# Swaps in a nanobody against a DUF3562 domain-containing protein

The target is a DUF3562 domain-containing protein from Micrococcales.

Target sequence: MNPQEEDRAVAKVIDRLAEKFPESPRVRIEQAVHEQQEALAGNPVRDYVPVLIEHAAKDRLRSLASS

Starting nanobody, numbered sequentially along the chain: QVQLVESGGGLVQAGGSLRLSCAASGYTDSIYYMGWFRQAPGKEREGVAAMDLRDDKPLYADSVKGRFTISRDKGKNTVYLQMDSLKPEDTATYYCAAFFLNRYYLLFYQWGQGTQVTVSS

Here is the predicted structure of the unmutated complex.
Amino acid sequence: MNPQEEDRAVAKVIDRLAEKFPESPRVRIEQAVHEQQEALAGNPVRDYVPVLIEHAAKDRLRSLASS
Amino acid sequence: QVQLVESGGGLVQAGGSLRLSCAASGYTDSIYYMGWFRQAPGKEREGVAAMDLRDDKPLYADSVKGRFTISRDKGKNTVYLQMDSLKPEDTATYYCAAFFLNRYYLLFYQWGQGTQVTVSS
Repeated sequence: MNPQEEDRAVAKVIDRLAEKFPESPRVRIEQAVHEQQEALAGNPVRDYVPVLIEHAAKDRLRSLASS
Repeated sequence: QVQLVESGGGLVQAGGSLRLSCAASGYTDSIYYMGWFRQAPGKEREGVAAMDLRDDKPLYADSVKGRFTISRDKGKNTVYLQMDSLKPEDTATYYCAAFFLNRYYLLFYQWGQGTQVTVSS
């Protein structure tokens, strides 16, 4: 997966999470997603990145919603 | 830390099969995904297959769908890659990877030393 394809997939992750968490400001959703993308910046396997960051960011946002 | 030990690589003729294993030990309770990537000489590393250890949902690279199957041993943090209908293009070093969530829900990863798979024509 090239960087442009990754960026498009990440944008779709943000859109899906915004639909799932409508009470969260979009900037919070973007921050959660981009934090996970940055955590994987050194990972050589980019094909898994969108799936991994979606699940991790979703867990993060769910944790914040219940506090 | 997690330690990853791959096994099951070898030499096989095209059309043949191999089964790779990856055993995780150490601080394994926080493992979120386990999977496989590969690198052939002169090529970039590419993902092969991964599994979410919470629901056993797999994902596969398009180049291996229908030929490779990822599975796990539920009593252990061990994943397997069953490789069928092998092609010379599958020749690579295969690495196991594990992905973790820390208490702040941030991803970390580690990978093993690799096992060689060679498919002769």

All structures and outcomes are computed predictions rather than measurements.

## Round 1: Tyr104Gly

The predicted interface for Tyr104Gly is worse than that of the starting design, so the swap is dropped. Binder Tyr104, in the CDR3 loop, only grazes target Arg60, yet the glycine variant has no reliable placement. Contacts explain little here; glycine may make the loop too flexible.

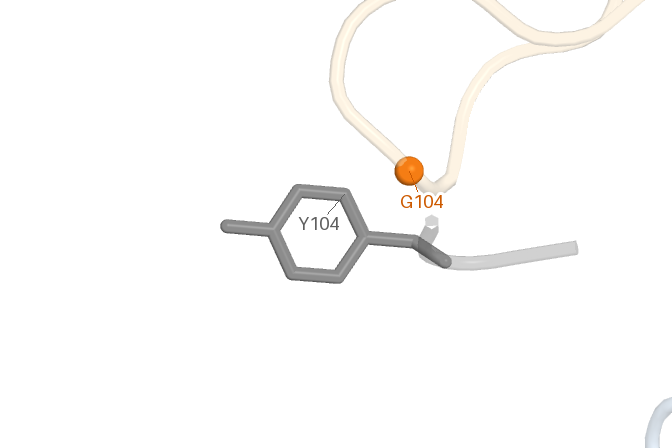
Tyr104Gly overlaid on the earlier pose, with the old side chain gray and the new residue orange; target residues, otherwise blue, are too distant to appear. Each close-up shows one of several predicted models, with close polar atoms joined by dashes; the text goes by what most predictions agree on, which may be fewer bonds.

## Round 2: Asp52Met + Tyr109Ala

Once Asp52Met + Tyr109Ala is in place, the binder is predicted to hold the target more loosely. Binder Asp52 in CDR2 hydrogen-bonds to target His55. Binder Tyr109 in CDR3 rests against target Leu40, Gly42 and Asn43, hydrogen-bonding to the backbone of the last two. Neither replacement offers comparable polar groups, and alanine also removes bulk. The variant's pose is uncertain, and both swaps are dropped.

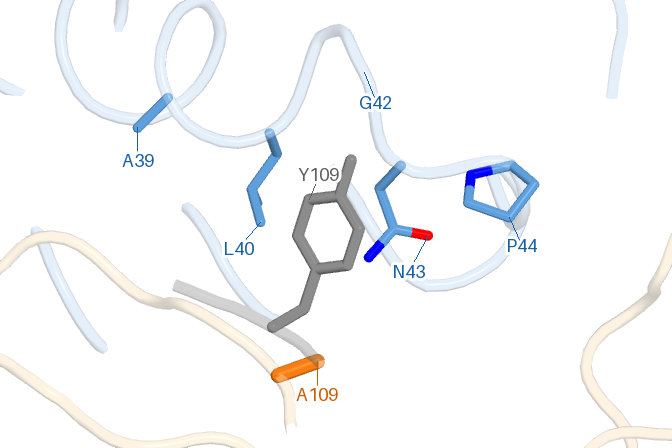
Tyr109Ala beside target Ala39, Leu40, Gly42, Asn43 and Pro44.

## Round 3: Leu59Phe + Tyr109His

The Leu59Phe + Tyr109His variant is predicted to associate less readily than the starting design, which stays. Binder Leu59 in CDR2 lies against target Tyr48 and Val51, where phenylalanine might be crowded. Histidine at binder position 109 offers less nonpolar surface than tyrosine. No dependable pose emerges, and either swap could be responsible.

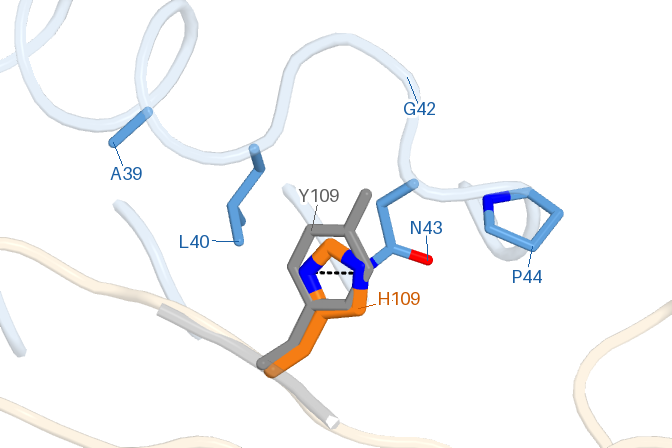
Tyr109His beside target Ala39, Leu40, Gly42, Asn43 and Pro44.

## Round 4: Phe108Tyr

Swapped into the starting design, Phe108Tyr boosts predicted binding and is carried forward. Neither residue makes steady contact with the target from this CDR3 position, so contacts do not explain the gain. The added hydroxyl may suit solvent exposure or help shape the loop.

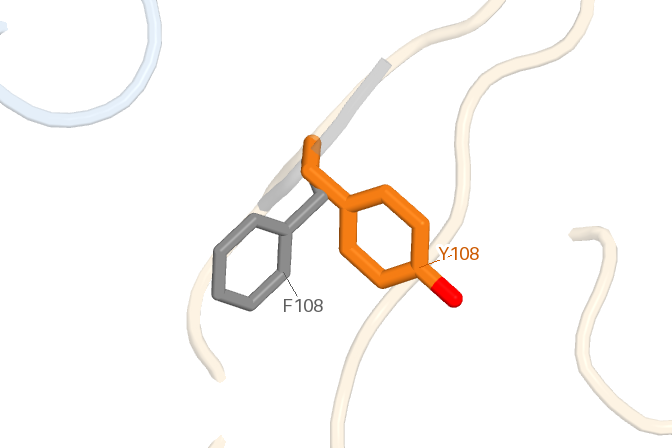
Phe108Tyr, with no target residue near enough to draw.

## Round 5: Tyr33Phe + Arg54Met + Asp55Leu

Tyr33Phe + Arg54Met + Asp55Leu is expected to strengthen the complex, and all three swaps are kept. In CDR1, binder Tyr33 enters this round touching target Leu52, whereas Phe33 also reaches Tyr48 and Val51. In CDR2, Met54 trades arginine's salt bridge to target Asp59 for contact with target His55. Binder Leu55 meets the same histidine, where aspartate had no steady partner.

Elsewhere, binder Phe37 gains contact with target Tyr48, while binder Phe99 loses its packing and Ala49 its backbone hydrogen bond there. Binder Arg45 leaves target Pro44. Broader nonpolar coverage of the target helix plausibly outweighs these losses, though no single swap can be credited.

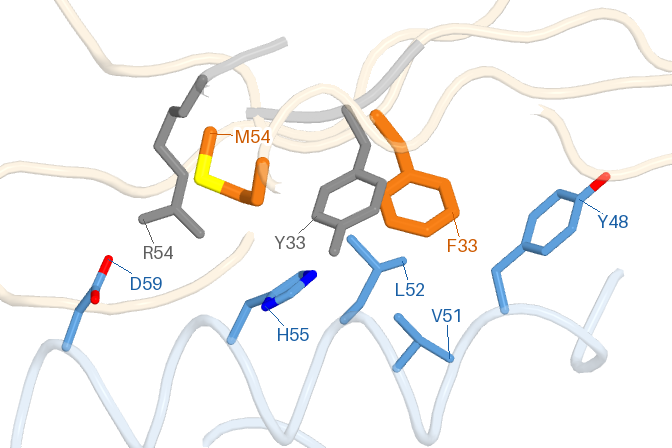
Tyr33Phe and Arg54Met with target Tyr48, Val51, Leu52, His55 and Asp59.

## Round 6: Tyr32Val + Leu107Phe

The effect of Tyr32Val + Leu107Phe is a large fall in predicted affinity, and both are discarded. Binder Tyr32 in CDR1 covers target His55 and Ala56 and hydrogen-bonds to Asp59. Binder Leu107 in CDR3 nestles among target Gln36, Leu40, Leu52 and Ala56. Valine may be too short for the first site, or phenylalanine too bulky for the second, but the variant cannot be placed reliably.

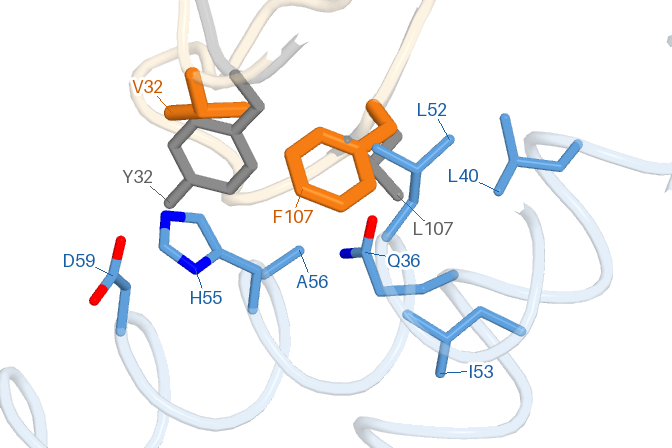
Leu107Phe and Tyr32Val with target Gln36, Leu40, Leu52, Ile53, His55, Ala56 and Asp59.

## Round 7: Phe99Val + Tyr109Leu

The modelled interface for Phe99Val + Tyr109Leu is better than that of the best design so far, and both CDR3 swaps are kept. Binder Val99 retains phenylalanine's contact with target Leu52 but not Leu40. Binder Leu109 gives up target Leu40 and tyrosine's hydrogen bonds to the Gly42 and Asn43 backbone, lying against target Asn43 and Val45. Binder framework Trp111 now meets target Pro44.

The smaller side chains may together fit this target loop better. The lost hydrogen bonds appear dispensable in this setting.

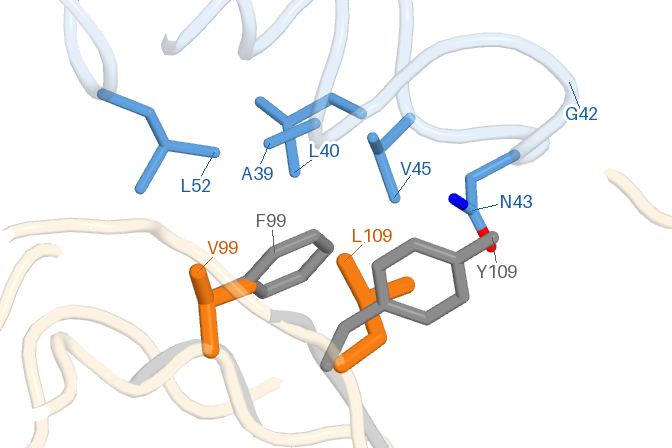
Tyr109Leu and Phe99Val with target Ala39, Leu40, Gly42, Asn43, Val45 and Leu52.

## Round 8: Val99Arg

With Val99Arg in place, the binder is predicted to hold the target far more loosely, so valine stays. Binder Val99 touches target Leu52, while the arginine variant has no trustworthy pose. A long, charged side chain is probably costly to bury against such a hydrophobic surface.

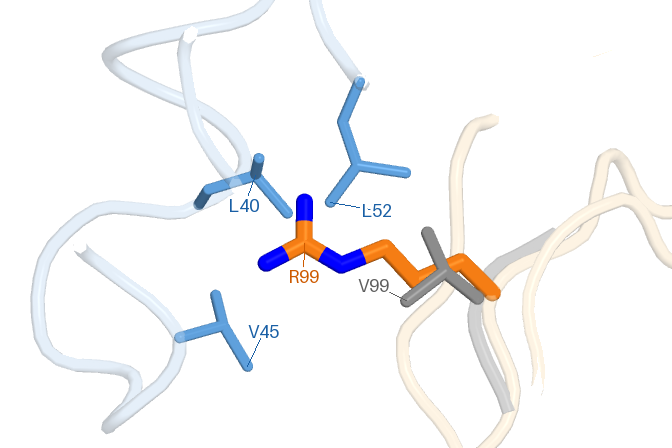
Val99Arg overlaid on the earlier pose, with target Leu40, Val45 and Leu52.

## Round 9: Phe33Tyr + Leu106Asn

The Phe33Tyr + Leu106Asn variant is predicted to associate far less readily than the best design so far and is dropped. Binder Phe33 sits against target Tyr48, Val51 and Leu52, where a hydroxyl may fit less well. Binder Leu106 only brushes target Glu35 and Gln36, although asparagine could alter CDR3's shape. The new pose is uncertain, and the two effects cannot be separated.

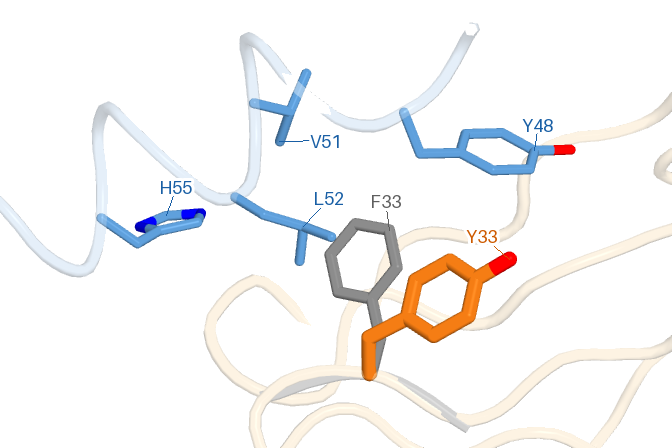
Phe33Tyr with target Tyr48, Val51, Leu52 and His55.

## Round 10: Phe33Tyr + Met54Arg + Leu55Asp

Swapped into the best design so far, Phe33Tyr + Met54Arg + Leu55Asp severely impairs predicted binding and is not kept. It reverses round 5, restoring the ring hydroxyl and putting charges in place of the nonpolar side chains on target His55. No reliable pose results, which supports the value of the nonpolar trio as a group.

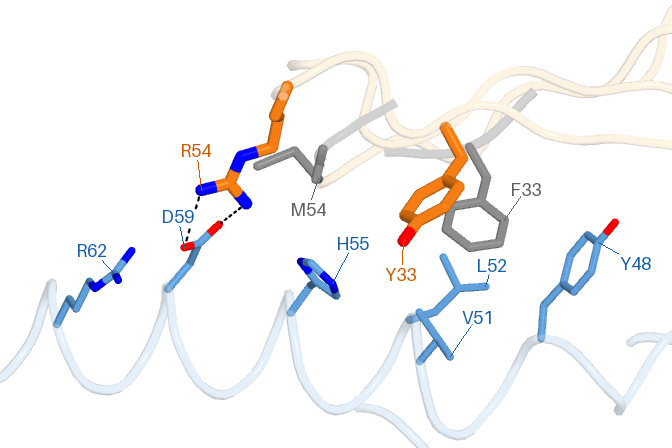
Phe33Tyr and Met54Arg with target Tyr48, Val51, Leu52, His55, Asp59 and Arg62.

## Round 11: Phe33Asp + Leu106Asn + Leu109Tyr

Phe33Asp + Leu106Asn + Leu109Tyr is expected to weaken the complex greatly and is discarded. Aspartate replaces the binder ring facing target Tyr48, Val51 and Leu52. Peripheral binder position 106 turns polar, and tyrosine replaces the leucine on target Asn43 and Val45. Burying a charge at position 33 is a plausible cause, but simultaneous swaps and an uncertain pose leave this open.

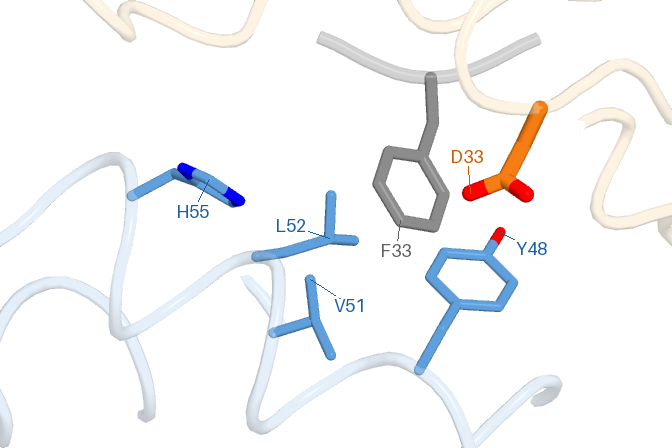
Phe33Asp with target Tyr48, Val51, Leu52 and His55.

## Round 12: Tyr32Phe + Leu101Arg

Tyr32Phe + Leu101Arg sharply lowers this binder's computed affinity, and neither swap is kept. Binder Phe32 still covers target His55 and Ala56 but loses the hydrogen bond to Asp59. In CDR3, Arg101 exchanges leucine's contact with target Ala56 for a salt bridge to Asp59. The new charge pair apparently fails to repay the lost interactions, perhaps because both partners must shed water.

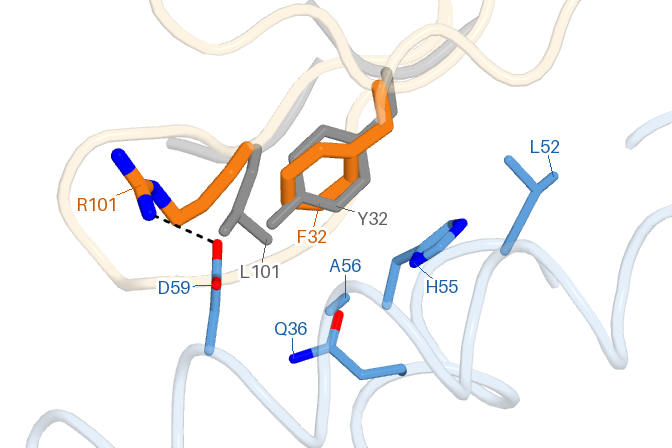
Tyr32Phe and Leu101Arg with target Gln36, Leu52, His55, Ala56 and Asp59.

## Round 13: Tyr105Leu

The predicted interface for Tyr105Leu is worse than that of the best design so far, so tyrosine stays. Binder Tyr105 in CDR3 spans target Asp59, Arg60 and Ser63. Leucine keeps the backbone hydrogen bond to target Gln36 but otherwise reaches only Arg60, suggesting that the broad ring covers this helix surface better.

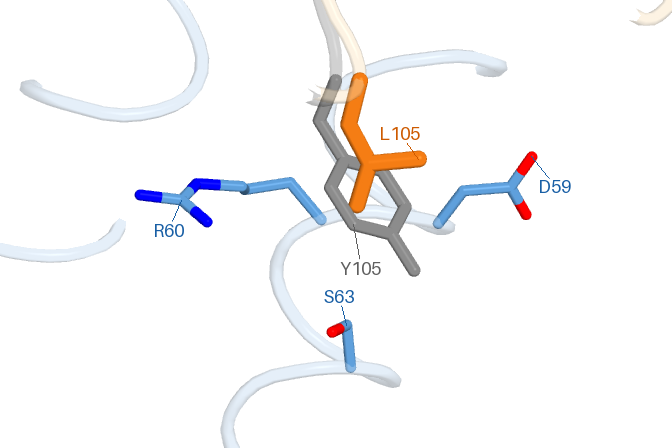
Tyr105Leu with target Asp59, Arg60 and Ser63.

## Round 14: Leu107Ser

Once Leu107Ser is made, the binder is predicted to grip the target far more loosely, and the swap is rejected. Binder Leu107 contacts target Gln36, Leu40, Leu52, Ile53 and Ala56. Serine keeps the backbone hydrogen bond to Gln36 and adds another hydrogen bond to it, but its packing shrinks to Leu40.

Binder Tyr32 also gains target Leu52 while losing Ala56 and Asp59, and binder Phe33 loses target Val51. Underfilling this hydrophobic pocket seems to disturb the wider interface.

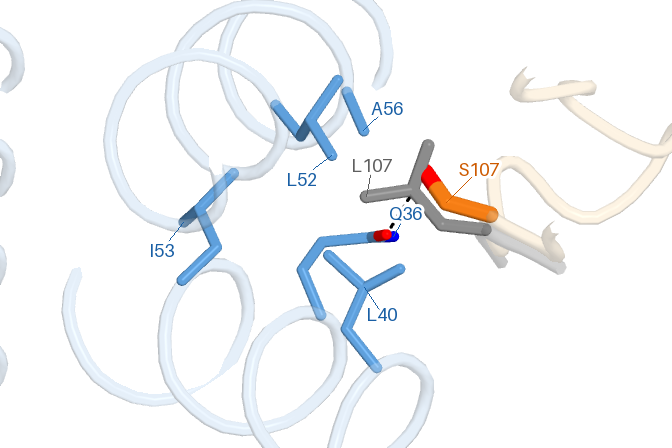
Leu107Ser with target Gln36, Leu40, Leu52, Ile53 and Ala56.

## Round 15: Leu107His

The Leu107His variant is predicted to associate far less readily than the best design so far, which keeps its leucine. Histidine has more bulk than serine but yields no dependable pose. Its flat, polar ring probably matches target Leu40, Leu52 and Ile53 poorly, so size alone seems insufficient.

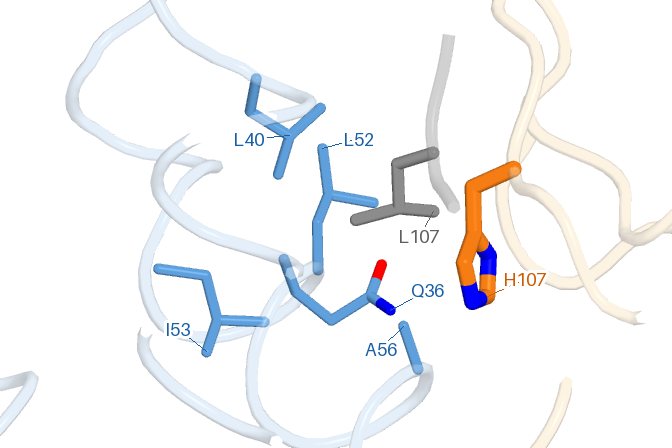
Leu107His with target Gln36, Leu40, Leu52, Ile53 and Ala56.

## Round 16: Phe33Thr + Tyr105Leu

Introduced into the best design so far, Phe33Thr + Tyr105Leu greatly impairs modelled binding and is dropped. The variant cannot be placed reliably. Tyr105Leu alone costs less, so trading the binder ring on target Tyr48, Val51 and Leu52 for small, polar threonine probably adds to the loss.

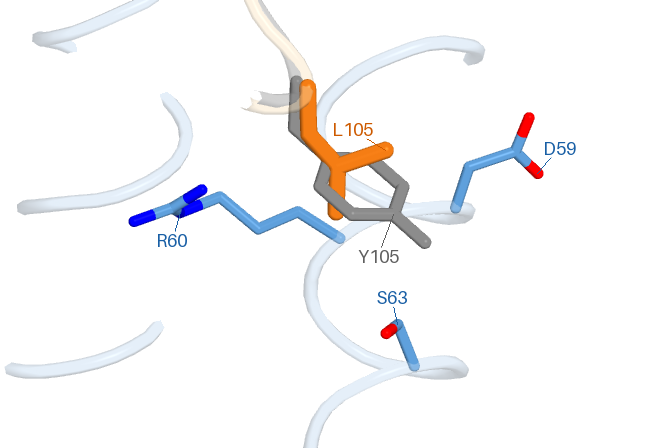
Tyr105Leu with target Asp59, Arg60 and Ser63.

## Round 17: Phe33Val

Phe33Val is expected to weaken the complex greatly, so phenylalanine stays. Valine is also hydrophobic, yet this swap alone leaves the pose uncertain. It is probably too short to bridge target Tyr48, Val51 and Leu52 as the ring does.

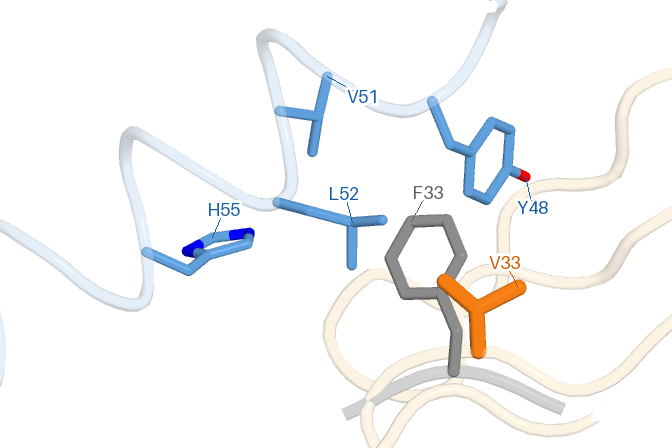
Phe33Val with target Tyr48, Val51, Leu52 and His55.

## Final design and target preferences

The best design overall comes from round 7 and is predicted to bind far better than the start. It carries Tyr33Phe + Arg54Met + Asp55Leu + Phe99Val + Phe108Tyr + Tyr109Leu, and its interface is modelled with confidence.

Final sequence: QVQLVESGGGLVQAGGSLRLSCAASGYTDSIYFMGWFRQAPGKEREGVAAMDLMLDKPLYADSVKGRFTISRDKGKNTVYLQMDSLKPEDTATYYCAAVFLNRYYLLYLQWGQGTQVTVSS

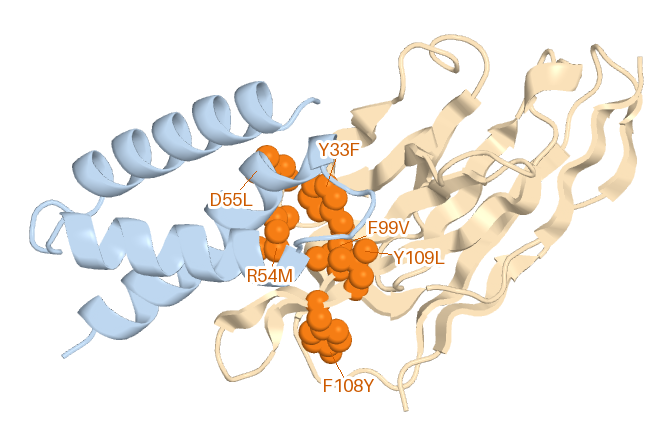
The final complex, with the target pale blue, the binder pale orange and the changed side chains as orange spheres.

The predictions favor a hydrophobic core around target Leu52. Single swaps give the clearest support to three binder residues: Phe33 across target Tyr48, Val51 and Leu52; Leu107 among target Leu40, Leu52, Ile53 and Ala56; and Tyr105 along target Asp59, Arg60 and Ser63. The last two also hydrogen-bond to target Gln36 through their backbones. Binder Tyr108 is favored without steady contact.

Grouped swaps suggest, less directly, nonpolar binder Met54 and Leu55 on target His55, compact Val99 on target Leu52, and Leu109 on the target loop at Asn43 and Val45. They also favor keeping binder Tyr32, with its hydrogen bond to target Asp59, together with Leu101.

The predictions disfavor shrinking binder position 33 or 105, placing polar residues at 107, arginine at 99 or glycine at 104, and giving up hydrophobic packing for a new hydrogen bond or salt bridge.